The binder covers a largely hydrophobic patch on a DUF2505 domain-containing protein from Gammaproteobacteria, formed by loops and the neighbouring ends of helices and strands. All structures and binding effects described here come from computation, not experiment.

Target sequence: MKIKVLHQYAQAVETVFGLFHDPAFMKAKYAGIGARNIEVLECAGSEGRYTVKVKREVPADVPSLLKKFLSPWNTLVQSETWEGKAGGPYRCKLSIEIAAVPVSIGGIMELRSEGAGCVNDVQLEIKCGIPLIGGKLADFVGGDAGKATQAEYEFIRAHLAGA

Starting binder sequence: MRRLRRELRRLRDDPNLSPEELRRFARRAVREVRELIERLRSSSDPDAREFAREFPGADRAWDRYFDGEETYPQDFVIRALALLLKIAHDYEQ

Structure prediction before any mutation:
Amino acid sequence: MKIKVLHQYAQAVETVFGLFHDPAFMKAKYAGIGARNIEVLECAGSEGRYTVKVKREVPADVPSLLKKFLSPWNTLVQSETWEGKAGGPYRCKLSIEIAAVPVSIGGIMELRSEGAGCVNDVQLEIKCGIPLIGGKLADFVGGDAGKATQAEYEFIRAHLAGA
Amino acid sequence: MRRLRRELRRLRDDPNLSPEELRRFARRAVREVRELIERLRSSSDPDAREFAREFPGADRAWDRYFDGEETYPQDFVIRALALLLKIAHDYEQ
Repeated sequence: MKIKVLHQYAQAVETVFGLFHDPAFMKAKYAGIGARNIEVLECAGSEGRYTVKVKREVPADVPSLLKKFLSPWNTLVQSETWEGKAGGPYRCKLSIEIAAVPVSIGGIMELRSEGAGCVNDVQLEIKCGIPLIGGKLADFVGGDAGKATQAEYEFIRAHLAGA
Repeated sequence: MRRLRRELRRLRDDPNLSPEELRRFARRAVREVRELIERLRSSSDPDAREFAREFPGADRAWDRYFDGEETYPQDFVIRALALLLKIAHDYEQ
């Protein structure tokens, strides 16, 4: 299952990139969209290479068949490797590991200037051993990922619009 | 399924686990799950019957894995087995 979205921002690419690499903002963002137990395990970079690693628990809309076997809270570990120079574009390879199920999410992002603002081009793919336990798990993870991606974008945009 | 779940934990923690060892264990574990599934088809528990209806799709995926027609990262296989055996254990009574 694939997710493809363009997230547009009125602010310059460097402003948005700075937020993506601010640990205090990361914690506020994930808390603002419903995560708990947020840990920034890695947030570092220089000379055009940057890494982020964040662990968090998120609520899960678990299918009825699986509810007595899966926690209503998923533990997610997200790793990002960014490359780019001042002015962008900044390119990211990301992965999200989900603890309780045989699923991971892989993806790429490209944050680039667009007029006076910027756009983050997000492409995610759910990778898993889903055939080994049936198809219902894939649909559940994909739906949650789409909702989370949209909520995250709305949070970031609201933060940037406010002061 | 208690013994199988315990054995799976040992395999998960074994840094020298080979693909062949995991495949052999998976074949044994899935065989026991298949036997349980046949009993669950006539269970009075509607959730057990639903699990039995969903398993045939997964069962074909396991056969392709056993035959070498499909491959998966070992971590995915281990996590799939862990969930499958947890569900099977619950319905085994």

Every mutation is in the binder. Each mutant is compared with the reference, the best design up to that point.

## Position 76

Q: What does F76M, in helix 4, do to the starting design?

A: It is predicted to improve binding. F76 lies against target K127, C128 and G129; methionine keeps G129 and reaches P102 and V103, while binder L84 gains target L132. A flexible nonpolar chain may settle better on this hydrophobic stretch than a rigid ring. The mutant becomes the reference.

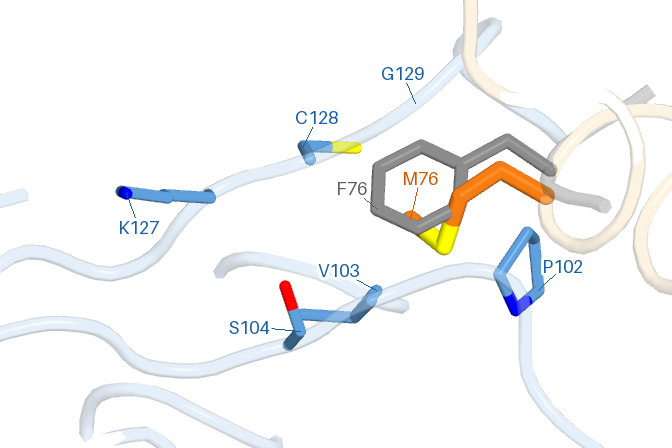
F76M beside target P102, V103, K127, C128 and G129, with the old side chain gray, the new one orange and target residues blue. Only one of the repeated predictions is pictured each time, with dashes for its possible hydrogen bonds; the text counts only contacts that most of the models share.

## Position 91

Q: How does Y91L, in helix 4, fare?

A: The mutation is predicted to destabilize the complex. Tyrosine touches target K68 and F69, whereas leucine reaches only F69, and binder D90 loses its salt bridge to K68. The shorter side chain may cover this loop less well. Y91 stays.

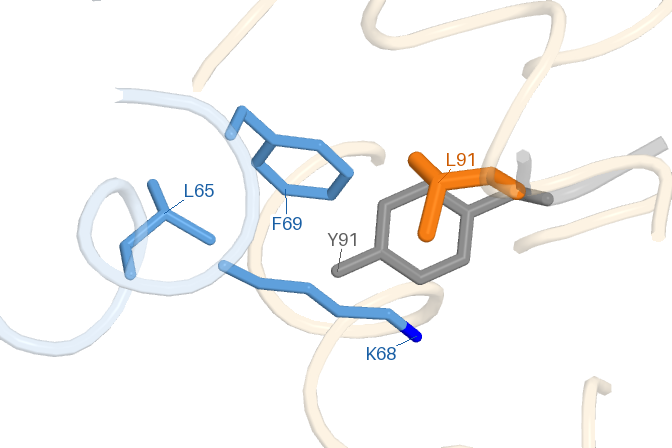
Y91L near target K68 and F69.

## Position 54

Q: What follows from E54L in helix 3?

A: Binding is predicted to improve, and L54 is carried forward. Glutamate contacts target L65, I133 and K136, with a backbone hydrogen bond to G134; leucine retains only I133 and K136. No new contact explains the gain, but leucine may suit I133 and the hydrocarbon stem of K136 better than a charged group does.

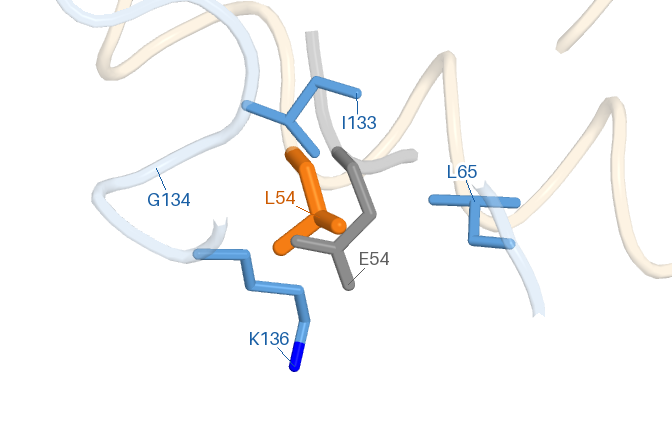
E54L among target L65, I133, G134 and K136.

## Position 51

Q: What is the effect of F51Y in helix 3?

A: It is predicted to impair binding. The ring trades target I133 for L65, and binder R79 loses target E97 and V101 while gaining a hydrogen bond to the V103 backbone. The added hydroxyl may be poorly accommodated among nonpolar neighbours. F51 is retained.

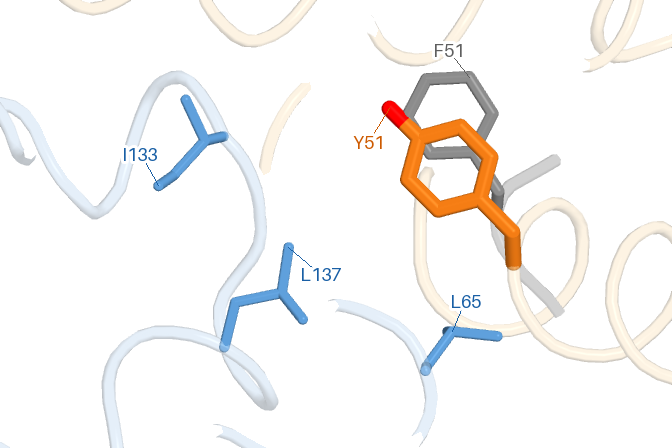
F51Y with target L65, I133 and L137.

## Position 72

Q: What happens with Y72A, in the loop before helix 4?

A: This mutant is predicted to destabilize the complex severely. Y72 hydrogen-bonds to the backbone of target G129 and rests against G129 and I130. With alanine, the binder cannot be placed reliably, suggesting that the large side chain anchors it to this target loop. The reference is unchanged.

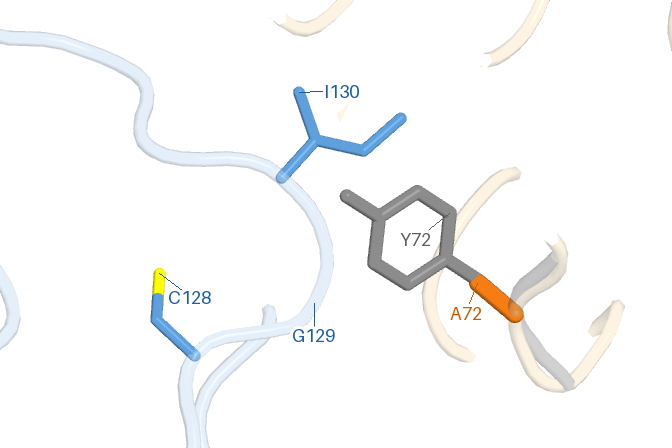
Y72A, laid onto the earlier design's pose, near target C128, G129 and I130.

## Positions 61, 79 and 87

Q: How does A61S/R79L/I87K, spanning helices 3 and 4, compare?

A: Binding is predicted to be greatly impaired, and none of the three is kept. In the reference, A61 touches target P131 and I87 touches target F69. R79 forms a salt bridge with target E97, hydrogen-bonds to the I98 and V101 backbones, and lies along V101 and P102. The mutant has no dependable binding geometry. It makes two nonpolar contacts polar and removes a hydrogen-bond donor, so this result alone cannot assign blame.

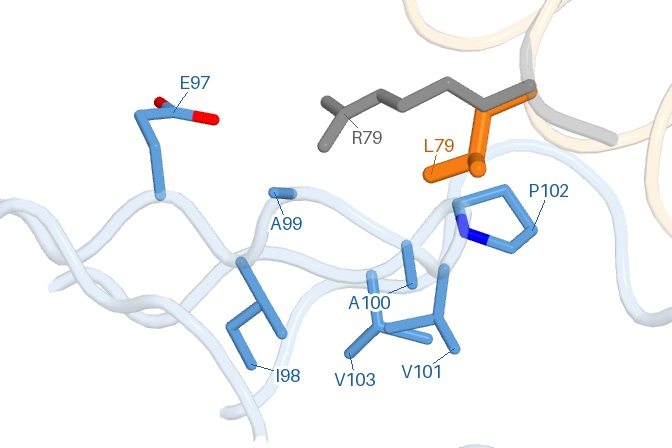
R79L from the triple mutant, laid onto the earlier design's pose, beside target E97, I98, V101 and P102.

## Position 79

Q: What does R79L, in helix 4, do alone?

A: It is predicted to impair binding sharply. Leucine can supply neither arginine's salt bridge to target E97 nor its hydrogen bonds to the I98 and V101 backbones, and again the binder's placement is uncertain. A long, positively charged donor seems important here. R79L could account for the preceding result, leaving A61S and I87K unjudged. R79 stays.

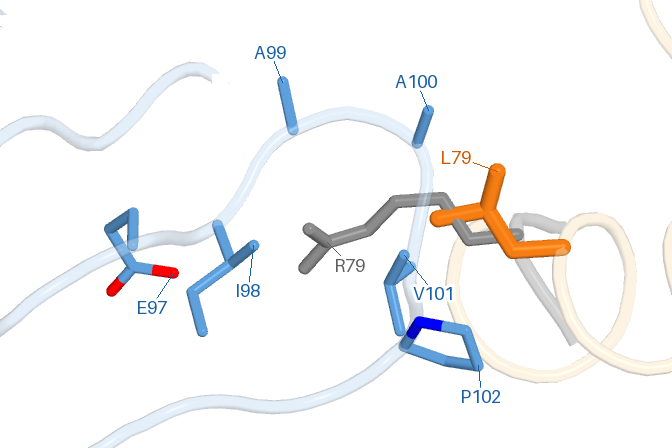
R79L beside target E97, I98, V101 and P102.

## Position 80

Q: What comes of A80M in helix 4?

A: The complex is predicted to be destabilized. Alanine touches only target P102; methionine adds I130 and L132, but binder R79 loses target E97 and V101. The extra bulk may crowd a close-fitting spot, so additional contacts need not mean a better fit. A80 remains.

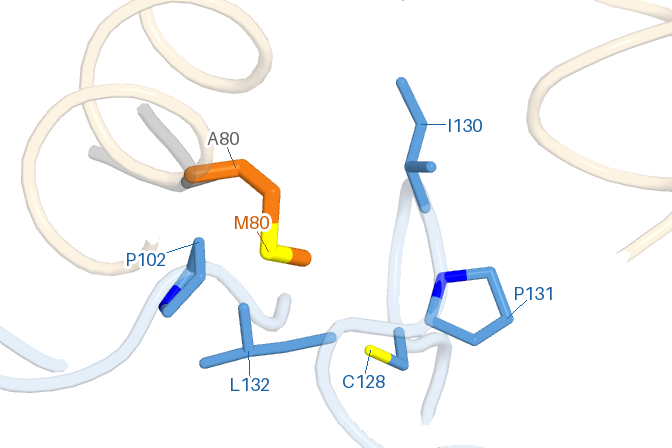
A80M among target P102, I130 and L132.

## Position 76

Q: How does the reference respond to M76R in helix 4?

A: The mutation is predicted to destabilize the complex strongly. Arginine gives up methionine's contacts with target P102, V103 and G129 for a hydrogen bond to S104. Binder V77 gains target I130, but R79 loses target E97 and V101, and K86 loses its hydrogen bond to the target F69 backbone. A charge probably suits this nonpolar site poorly. M76 is kept.

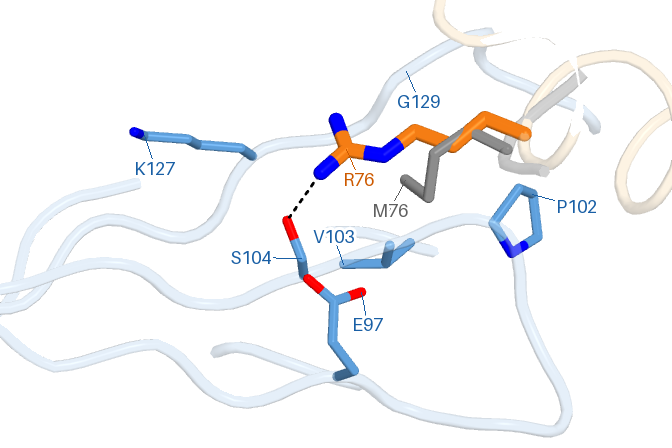
M76R near target P102, V103, S104 and G129.

## Positions 56, 79 and 89

Q: What is the result of P56E/R79K/H89E, in helices 3 and 4?

A: Together they are predicted to stabilize the complex, giving a new reference. Positions 56 and 89 make no lasting target contact before or after. K79 keeps the hydrogen bond to the target I98 backbone and the contacts with V101 and P102, but loses the E97 salt bridge and the V101 hydrogen bond. Binder Y91 also loses target K68 and F69. These contacts do not explain the gain, and no single mutation can be credited, though the E97 bridge appears dispensable.

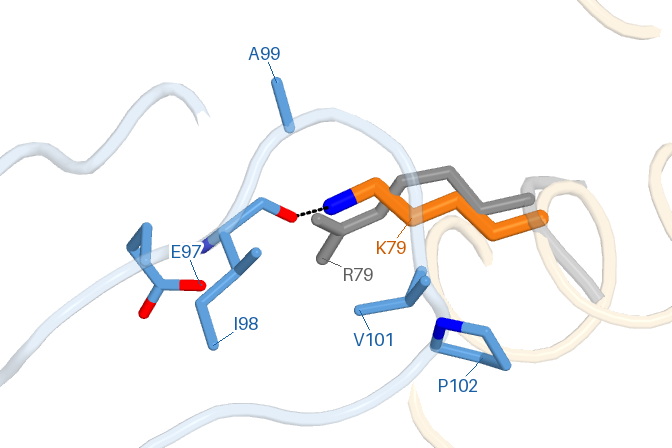
R79K beside target E97, I98, V101 and P102.

## Positions 54, 76 and 90

Q: Where does L54E/M76F/D90H, in helices 3 and 4, leave the design?

A: Predicted binding is essentially unchanged, so the reference stands. E54 adds target L65 and a salt bridge to K136. F76 adds target C128 and G129 to P102, V103 and S104. H90 keeps target F69 but drops the salt bridge to K68, which binder D47 takes up. D47 loses target L65, and F51 loses target I133. Gains and losses may cancel.

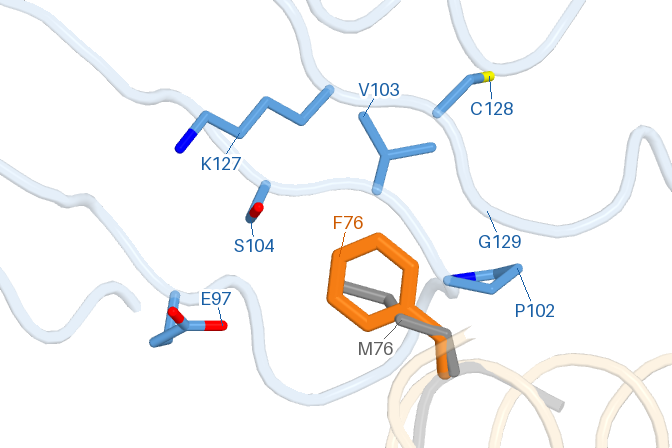
M76F with target P102, V103, S104, C128 and G129.

## Position 90

Q: What does D90H, in helix 4, do by itself?

A: It is predicted to improve binding and joins the reference. Histidine gives up aspartate's salt bridge to target K68 but stays against F69. Binder Y91 regains target F69, and K79 gains target A99. A ring may partner F69 better than a carboxylate does. By inference, the two reversions in the preceding mutant jointly offset this benefit.

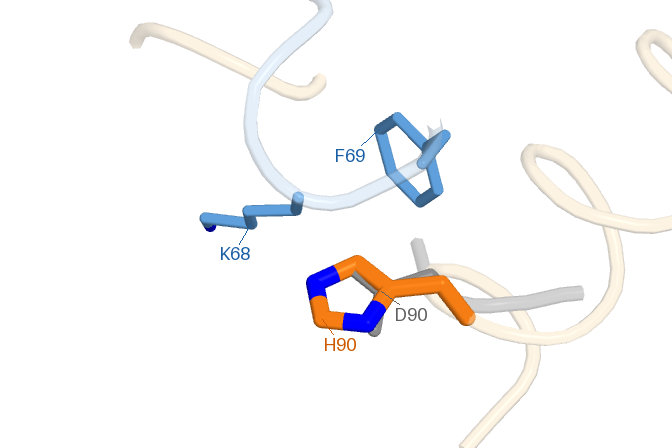
D90H next to target K68 and F69.

## Positions 47, 66 and 84

Q: How does D47E/F66V/L84A, in helices 3 and 4, perform?

A: The set is predicted to stabilize the complex, and all three are carried forward. E47 keeps target L65 and adds a salt bridge to K68, plausibly through its longer reach. Position 66 has no persistent target contact either way, and A84 still touches target L132. Binder F51 gains target L65, L66 and F69, while M76 loses target S104. The credit belongs to the combination.

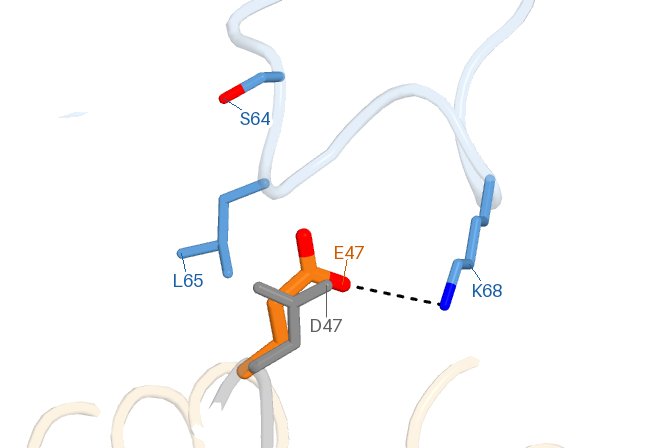
D47E near target S64, L65 and K68.

## Positions 62, 79 and 90

Q: What happens with W62Q/K79L/H90V, in helices 3 and 4?

A: Binding is predicted to be heavily impaired, and the reference holds. W62 contacts target I130 and hydrogen-bonds to the P131 backbone; glutamine moves both interactions to L132. L79 touches target A100 and P102 but loses the I98 hydrogen bond, while V90 retains target F69. The binder shifts, with L54, A58 and L83 losing target I133, P131 and L132 respectively. Leucine at 79 is a likely contributor, given R79L, but is not isolated here.

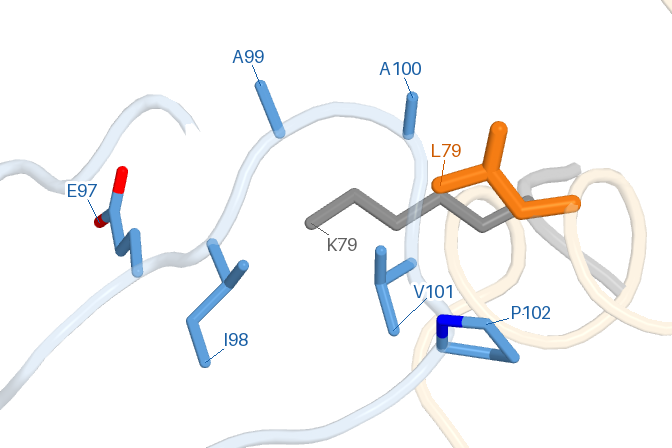
K79L beside target I98, A99, A100, V101 and P102.

## Positions 51, 65 and 84

Q: What is the outcome of F51W/Y65R/A84V, in helices 3 and 4?

A: These mutations are predicted to destabilize the complex greatly, and are discarded. W51 adds target I133 to L65, L66 and F69, and R65 adds target P131 to I130, but V84 loses target L132. Binder A80 gains target I130, while W62 and Y72 lose it, and W62 loses its hydrogen bond to target P131. Added bulk and charge may disturb the fit around this loop, though their effects cannot be separated.

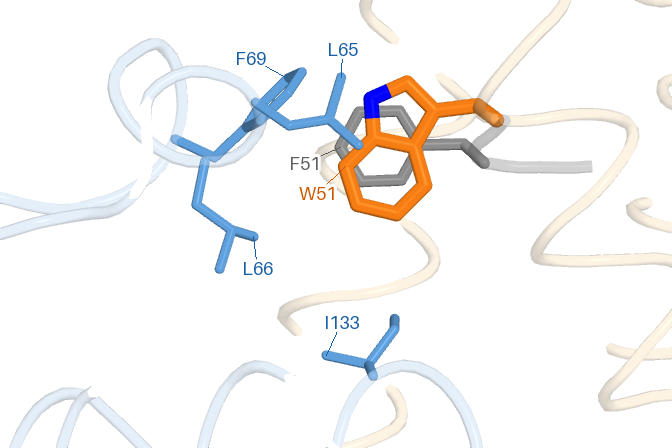
F51W among target L65, L66, F69 and I133.

## What the target wants

The best design carries D47E/E54L/P56E/F66V/F76M/R79K/L84A/H89E/D90H. It is predicted to bind far better than the starting design, with a confidently modelled interface.

Final binder sequence: MRRLRRELRRLRDDPNLSPEELRRFARRAVREVRELIERLRSSSDPEAREFARLFEGADRAWDRYVDGEETYPQDMVIKALALALKIAEHYEQ

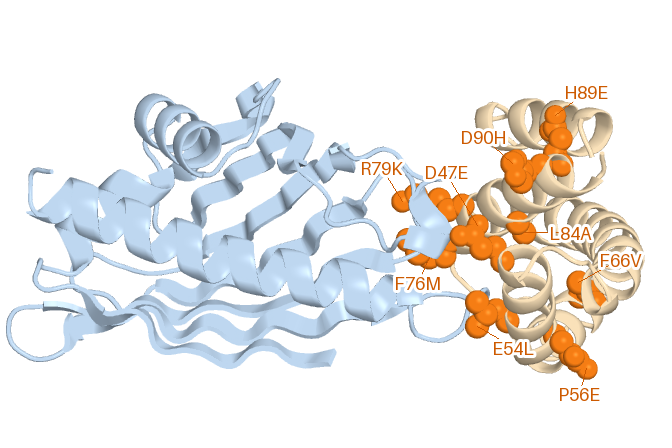
The whole final complex, with the target pale blue, the binder pale orange and side chains that differ from the start as orange spheres.

The predictions favor nonpolar cover for the target loop from G129 to I133, supplied by binder L54, F55, A58, W62, Y65, L83 and especially the aromatic Y72. Around target P102, they favor flexible, nonpolar M76, small A80, and lysine or arginine at 79 to hydrogen-bond with the I98 backbone. On the patch formed by target L65, L66 and F69, they favor binder F51 and H90, supported by I87, with E47 pairing with target K68.

They disfavor leucine at 79 or 91, arginine at 76, alanine at 72, methionine at 80 and tyrosine at 51. Overall, a close nonpolar fit and well-placed hydrogen bonds to the target backbone appear to matter more than extra contacts or any single salt bridge.